Client: The target is a Rieske domain-containing protein from Saprolegniaceae, possibly just one domain of it: MFPLTKSPTPSSSRHDGATVMLWFDTFVSPESVVDAKLRMPDYEYTVTGYQRMKKRERIQLGTPVVVNGKKLAIFRHGARYYAMQQFCPHAGGDLALGDIEDIDNMLCITCPRHGFQFVLLSGDCLIGDAWKAEHYPVEARAALPDTPRTLFVGFPQLNCSLFYEEDF

The starting design is a 75-residue minibinder: MSIARIIALALREVLREVRERRRENGGEPFVVSITIELLDSGRSITIYGRPVSPNDVEIELEIRDDDETITALDN

Structure prediction before any mutation:
């Protein structure tokens, strides 16, 4: 949550009508992010008939990054990339260590601590409206024409915490 | 916030990130960039920072319009 009294958002961007997107280079190659489409959980049935996730391999699906003063995890599913706050808004579980599941055609990340599920695209929590994960667009770009493509994360504004402890 | 102020703050962040990565990177070349996309016009401004010596950073600005790219070096 941005501090509203110190944030540049309420006083300048709303009234001026200007809208910007700030793209930060994460230096993460698109190929280095684990493709969750190839690592979707397998399910098995218990002897009582309940469905549970097979636990065969633990692979960290999220790639941690810090950009714009925010700790994020980047996830990949096929050709698409997602950025979400790294730590679960409920109790701080590391979402980078969670599993990605397709639930009713929505890709969700499951927090490994308490099982809270968040839609990768929107940050919405499946349990209810009390919890929402910060989420941001991701694009693969070359910073310069002859440089390798890396992932960039887009923000609607600079994080004012980058400048809180420094003189302007 | 004016676009001039956003550019100034983005430049400051580029410089900070160059300093941090130079400490961690062990001397490999790299470039840091932030792109400011003006959503109502489709114009963008990219600030590039490149270490050129232990204490110096080269800054380049690129202004891109929908129809053409305009590149300017910051003094």

Where do they meet?

Consultant: The structures are predicted, and every binding outcome is computed from them rather than measured. The binder's first strand pairs with the target strand around Met21 and Trp23, through backbone hydrogen bonds from binder Glu37 and Thr35. Binder Leu39, in the following loop, continues the pairing to target Thr19. The binder's first helix lies against target Val20, Phe27, Leu158 and Phe163, while its second strand brings Tyr48 to target Ala143 and Leu144.

Client: What does E37R/R50M do?

Consultant: This candidate is predicted to bind much more weakly, and it has no reliable placement on the target. In the starting design, binder Glu37 hydrogen-bonds to target Trp23, while binder Arg50 only grazes target Leu144. An arginine at 37 might be repelled by nearby target Arg141, but the two mutations cannot be judged separately.

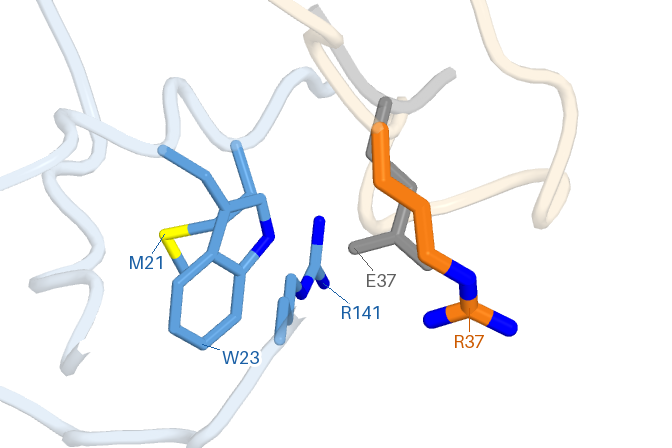
E37R laid onto the earlier pose near target Met21, Trp23 and Arg141, with the old side chain gray, the new one orange and target residues blue. In every panel, a dashed line is a polar contact in that particular model; the description keeps to bonds found in a majority of the models.

Client: What about A10V/I63F?

Consultant: It is predicted to bind more tightly and becomes the working design. On the binder's first helix, Ala10 hardly reaches target Leu158, whereas Val10 rests against target Leu22. Binder Glu13 also gains contact with target Phe24. Position 63, on the third strand, makes no lasting target contact either way, so valine's extra nonpolar bulk is a plausible but unproven explanation.

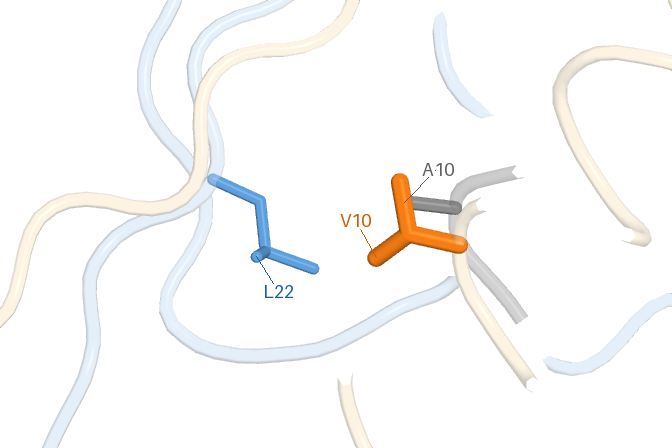
A10V beside target Leu22.

Client: How does E37P/L39A fare?

Consultant: Much weaker binding is predicted, with no dependable pose. Proline lacks the amide hydrogen used in strand pairing, so it may disrupt the binder's backbone link to target Met21. Alanine probably cannot cover target Thr19, Val20 and Met21 as binder Leu39 does. Either mutation could be responsible.

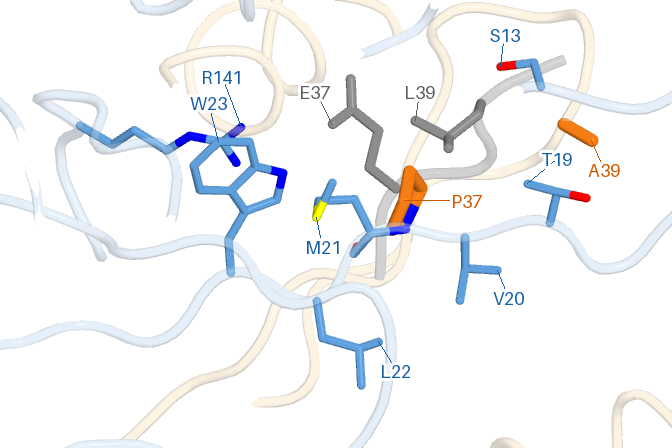
E37P/L39A laid onto the earlier pose, with target Thr19 through Trp23 and Arg141.

Client: And E13I/E37G?

Consultant: This pair is predicted to bind more weakly. Binder Ile13 leaves target Phe24 and lies against Leu158, Leu162 and Phe163, while binder Val10 trades target Leu22 for Leu158. Binder Gly37 keeps the strand pairing but has no side chain to bond with target Trp23. That loss, or glycine's flexibility, may outweigh the new helix contacts.

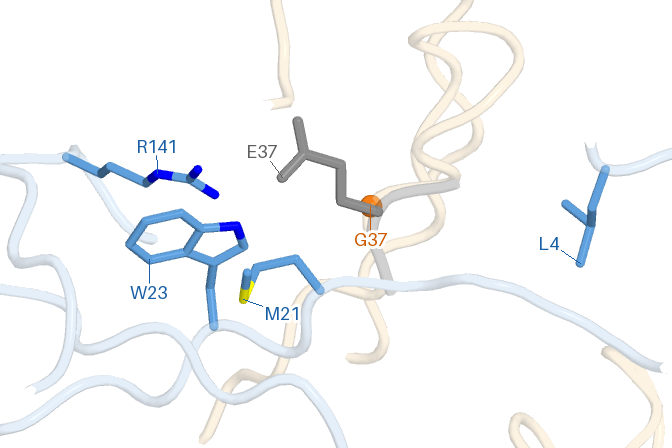
E37G near target Met21, Trp23 and Arg141.

Client: What happens with D40F?

Consultant: Predicted binding is about the same. Neither aspartate nor phenylalanine at this binder loop position holds a contact with the target, so the ring seems to find nothing to settle against. The working design keeps Asp40.

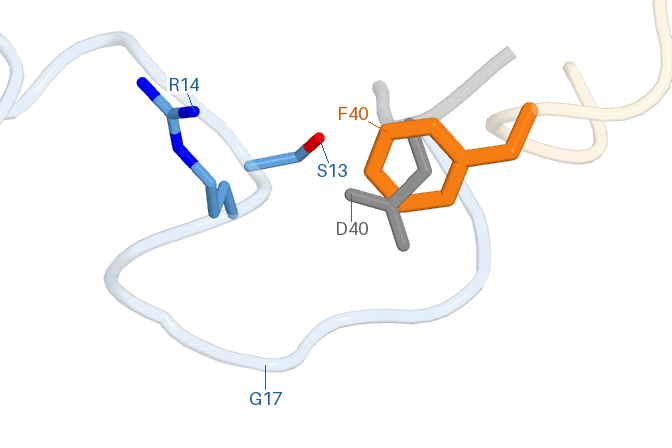
D40F with target Ser13, Arg14 and Gly17.

Client: What about E17F/E37I?

Consultant: The candidate is predicted to bind much more weakly. On the binder's helix, Phe17 keeps the contact with target Phe24 and adds Val67, while Val10 again swaps target Leu22 for Leu158. Binder Ile37 stays paired and touches target Met21 and Trp23, but cannot hydrogen-bond to the tryptophan. Nonpolar contact may be a poor substitute for that bond, though Phe17 could also contribute.

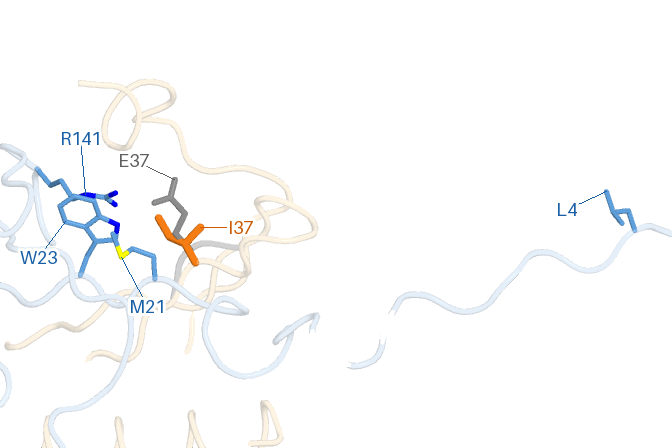
E37I near target Met21, Trp23 and Arg141.

Client: And I3L/I34V/L39D?

Consultant: It is expected to bind much more weakly, and the pose shifts. Binder Asp39 keeps its backbone bond to target Thr19 but loses leucine's packing against Thr19, Val20 and Met21. Binder Val34 still meets target Phe24, and position 3 gives up only marginal contacts. A charge beside a largely nonpolar patch is the likeliest problem, and a new salt bridge from binder Glu37 to target Arg141 does not make up for the combined changes.

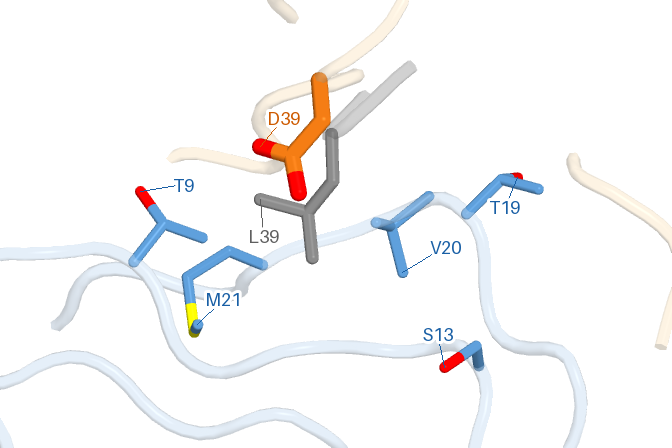
L39D beside target Thr19, Val20 and Met21.

Client: How does E13R/D74R compare?

Consultant: Weaker binding is predicted. Binder Glu13 lies against target Phe24 and Leu158, whereas Arg13 meets Leu162 instead. Binder loop position 74 stays out of the interface. The lost helix contacts may matter, as may the added positive charge, but this candidate cannot distinguish them.

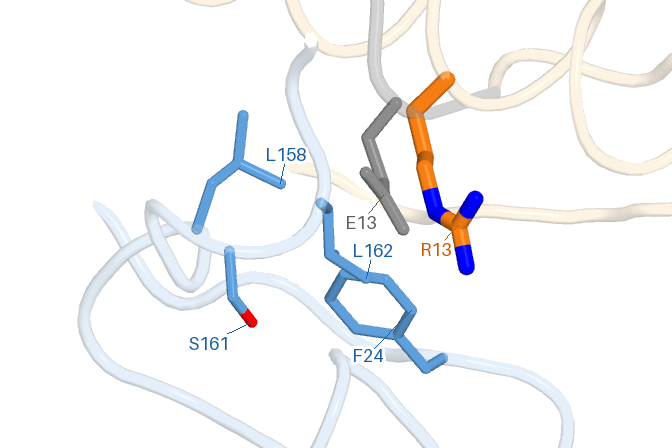
E13R among target Phe24, Leu158, Ser161 and Leu162.

Client: What does N25R/T35I/E37D do?

Consultant: It is predicted to bind more tightly, and all three mutations enter the working design. The pose shifts with the strand pairing intact. Binder Ile35 now presses against target Arg141 and Phe152, where threonine offers only its backbone bond to Trp23. The shorter binder Asp37 gives up side-chain contact with target Met21, but keeps the hydrogen bond to Trp23, leans on that residue and forms a salt bridge with Arg141. Binder position 25, on the first helix, stays clear of the target. Both strand mutations look useful, though this candidate isolates neither.

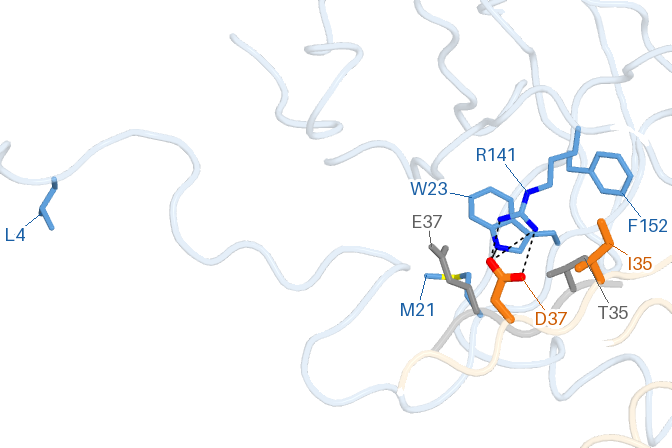
T35I/E37D with target Met21, Trp23, Arg141 and Phe152.

Client: What about L39T?

Consultant: The prediction is that it binds more weakly. Binder Thr39 keeps the backbone pairing with target Thr19 and adds a side-chain hydrogen bond to that backbone, but loses leucine's packing against target Ala18, Thr19 and Val20. As a lone mutation, it suggests that nonpolar coverage is worth more here than an extra polar bond.

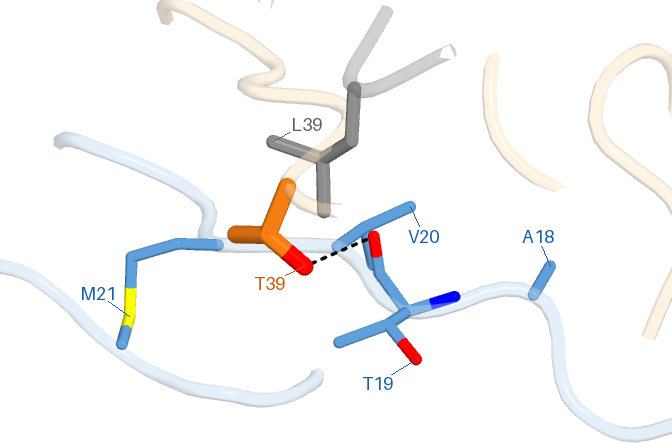
L39T beside target Ala18, Thr19, Val20 and Met21.

Client: And T71R?

Consultant: Predicted binding is essentially unchanged. This position on the binder's second helix has no persistent target contact with either side chain, and Thr71 stays.

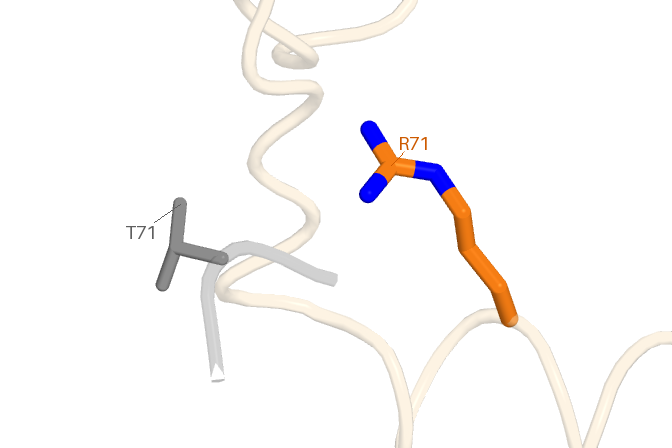
T71R with the old binder laid onto the new pose, and no target residue near enough to draw.

Client: What happens with the reversal I35T?

Consultant: It is predicted to bind much more weakly. Binder Thr35 still pairs with target Trp23 and now touches it, but the contacts with target Arg141 and Phe152 disappear and the pose shifts. This isolates the value of Ile35. Both residues are beta-branched and suit a strand, so the difference probably lies in isoleucine's larger nonpolar surface.

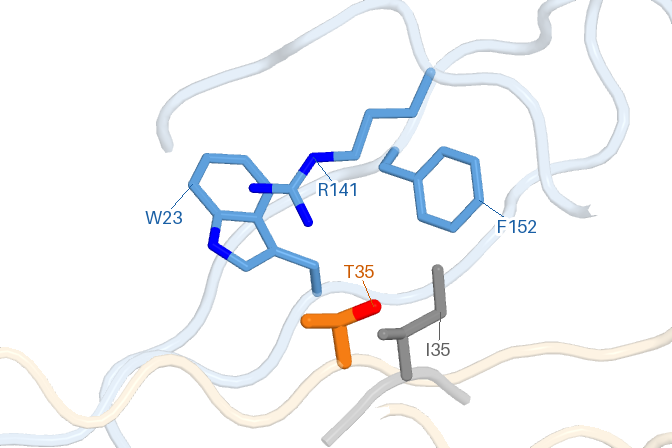
I35T with target Trp23, Arg141 and Phe152.

Client: How about I35L/Y48N?

Consultant: Much weaker binding is expected, and the pose is too uncertain to read new contacts. Leucine branches differently and may fit target Arg141 and Phe152 less well than binder Ile35. A small, polar asparagine may also lose the hold of binder Tyr48 on target Leu144. Their separate effects are unknown.

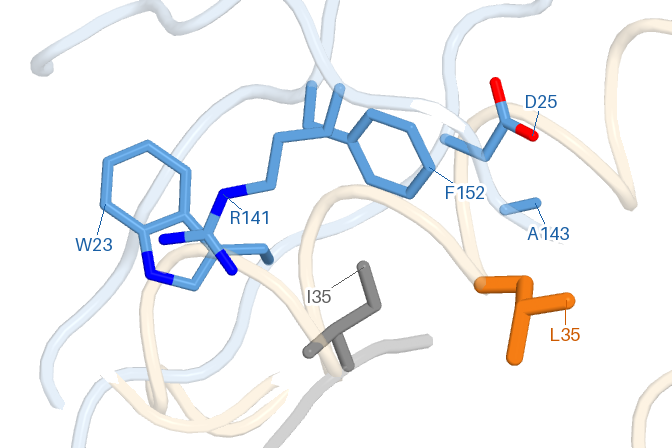
I35L laid onto the earlier pose, near target Trp23, Arg141 and Phe152.

Client: And V10W/D37F?

Consultant: This candidate is predicted to bind much more weakly, in a different pose. Binder Trp10 loses valine's contact with target Leu22 and finds no replacement. Binder Phe37 ends up against target Phe163, without the Met21 pairing, Trp23 hydrogen bond or Arg141 salt bridge. The bulky rings, the missing acid or both may make the earlier arrangement untenable.

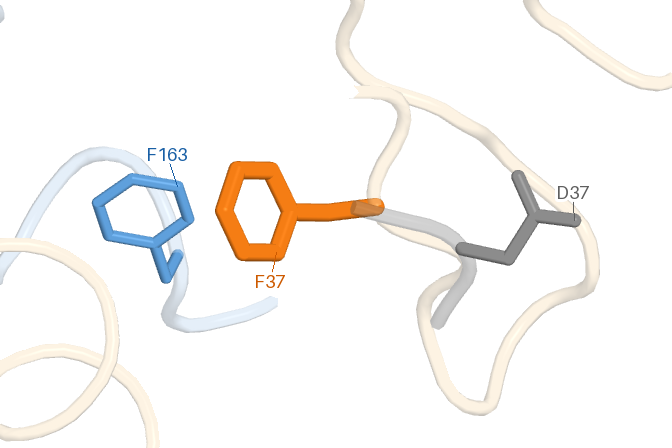
D37F beside target Phe163, with the old binder laid onto the new pose.

Client: What does T46D do?

Consultant: It is predicted to bind about as tightly as the working design, which keeps Thr46. That second-strand threonine only brushes target Ala143, and aspartate makes no stable contact. Binder Ser33 picks up a contact with target Phe152, without evident benefit.

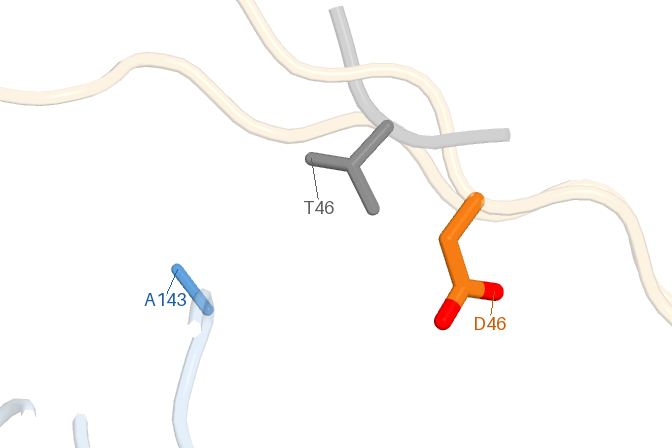
T46D near target Ala143.

Client: And I35T/D37E/L39D?

Consultant: This combination is predicted to bind much more weakly. The pose shifts, although the backbone bonds survive and binder Glu37 keeps aspartate's interactions with target Trp23 and Arg141. Binder Thr35 loses contact with target Arg141 and Phe152, and binder Asp39 no longer covers target Ala18 through Val20. Strand pairing apparently needs those nonpolar side chains behind it.

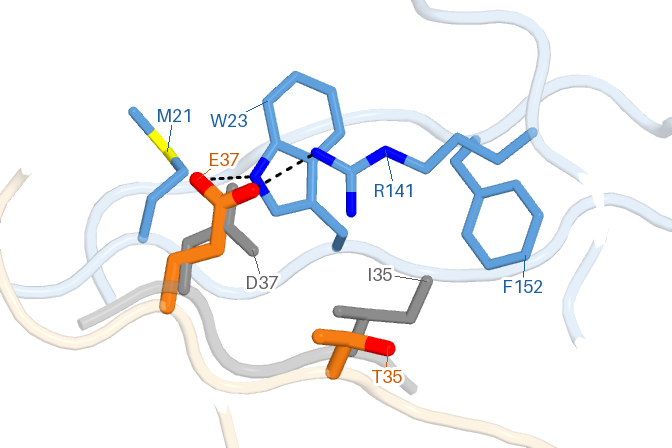
I35T/D37E with target Met21, Trp23, Arg141 and Phe152.

Client: What about S33A?

Consultant: Tighter binding is predicted, and the mutation is carried forward. Both residues pair the binder's first strand with the backbone of target Asp25, but alanine also nestles against target Ala143 and Phe152. A methyl group probably suits this nonpolar spot better than a hydroxyl, which is costly to bury without a partner.

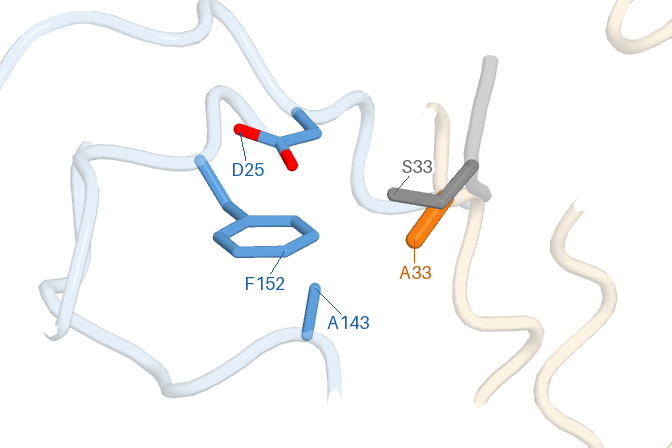
S33A with target Asp25, Ala143 and Phe152.

Client: How does Y48R fare?

Consultant: It is predicted to bind more tightly and joins the working design. Binder Tyr48 by now only rests on target Leu144. Arg48 keeps that contact, lies along target Ala143 and restores the hydrogen bond to its backbone seen in the starting design. Arginine's flexible chain probably covers the nonpolar surface while its polar tip reaches the backbone.

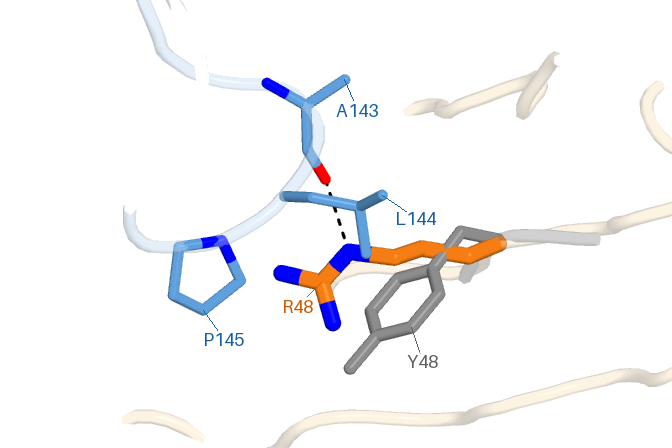
Y48R beside target Ala143, Leu144 and Pro145, with the old binder laid onto the new pose.

Client: Which design comes out best?

Consultant: The one carrying A10V/N25R/S33A/T35I/E37D/Y48R/I63F, which is predicted to bind much more tightly than the starting design: MSIARIIALVLREVLREVRERRRERGGEPFVVAIIIDLLDSGRSITIRGRPVSPNDVEIELEFRDDDETITALDN

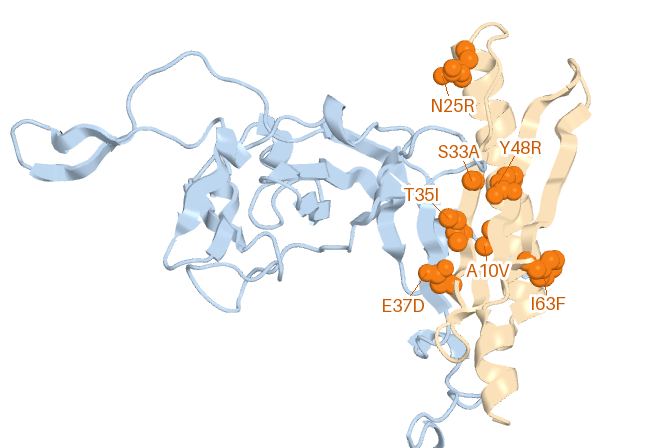
The final complex, with the target pale blue, the binder pale orange and the side chains that differ from the start as orange spheres.

Client: So what does this target want from a binder?

Consultant: The predictions favor a binder strand paired along target Thr19 to Asp25 and backed by nonpolar side chains. Single mutations support binder Ala33 against target Ala143 and Phe152, Ile35 against target Arg141 and Phe152, and Leu39 over target Thr19 and Val20. They also support binder Arg48, which both covers and hydrogen-bonds to the target loop at Ala143. Evidence from combined mutations points to an acid at binder position 37, facing target Trp23 and Arg141, and a modest nonpolar residue at 10, facing target Leu22. The predictions disfavor small polar side chains at binder positions 35 and 39 and, less certainly, losing the acid at 37 or placing a bulky ring at 10.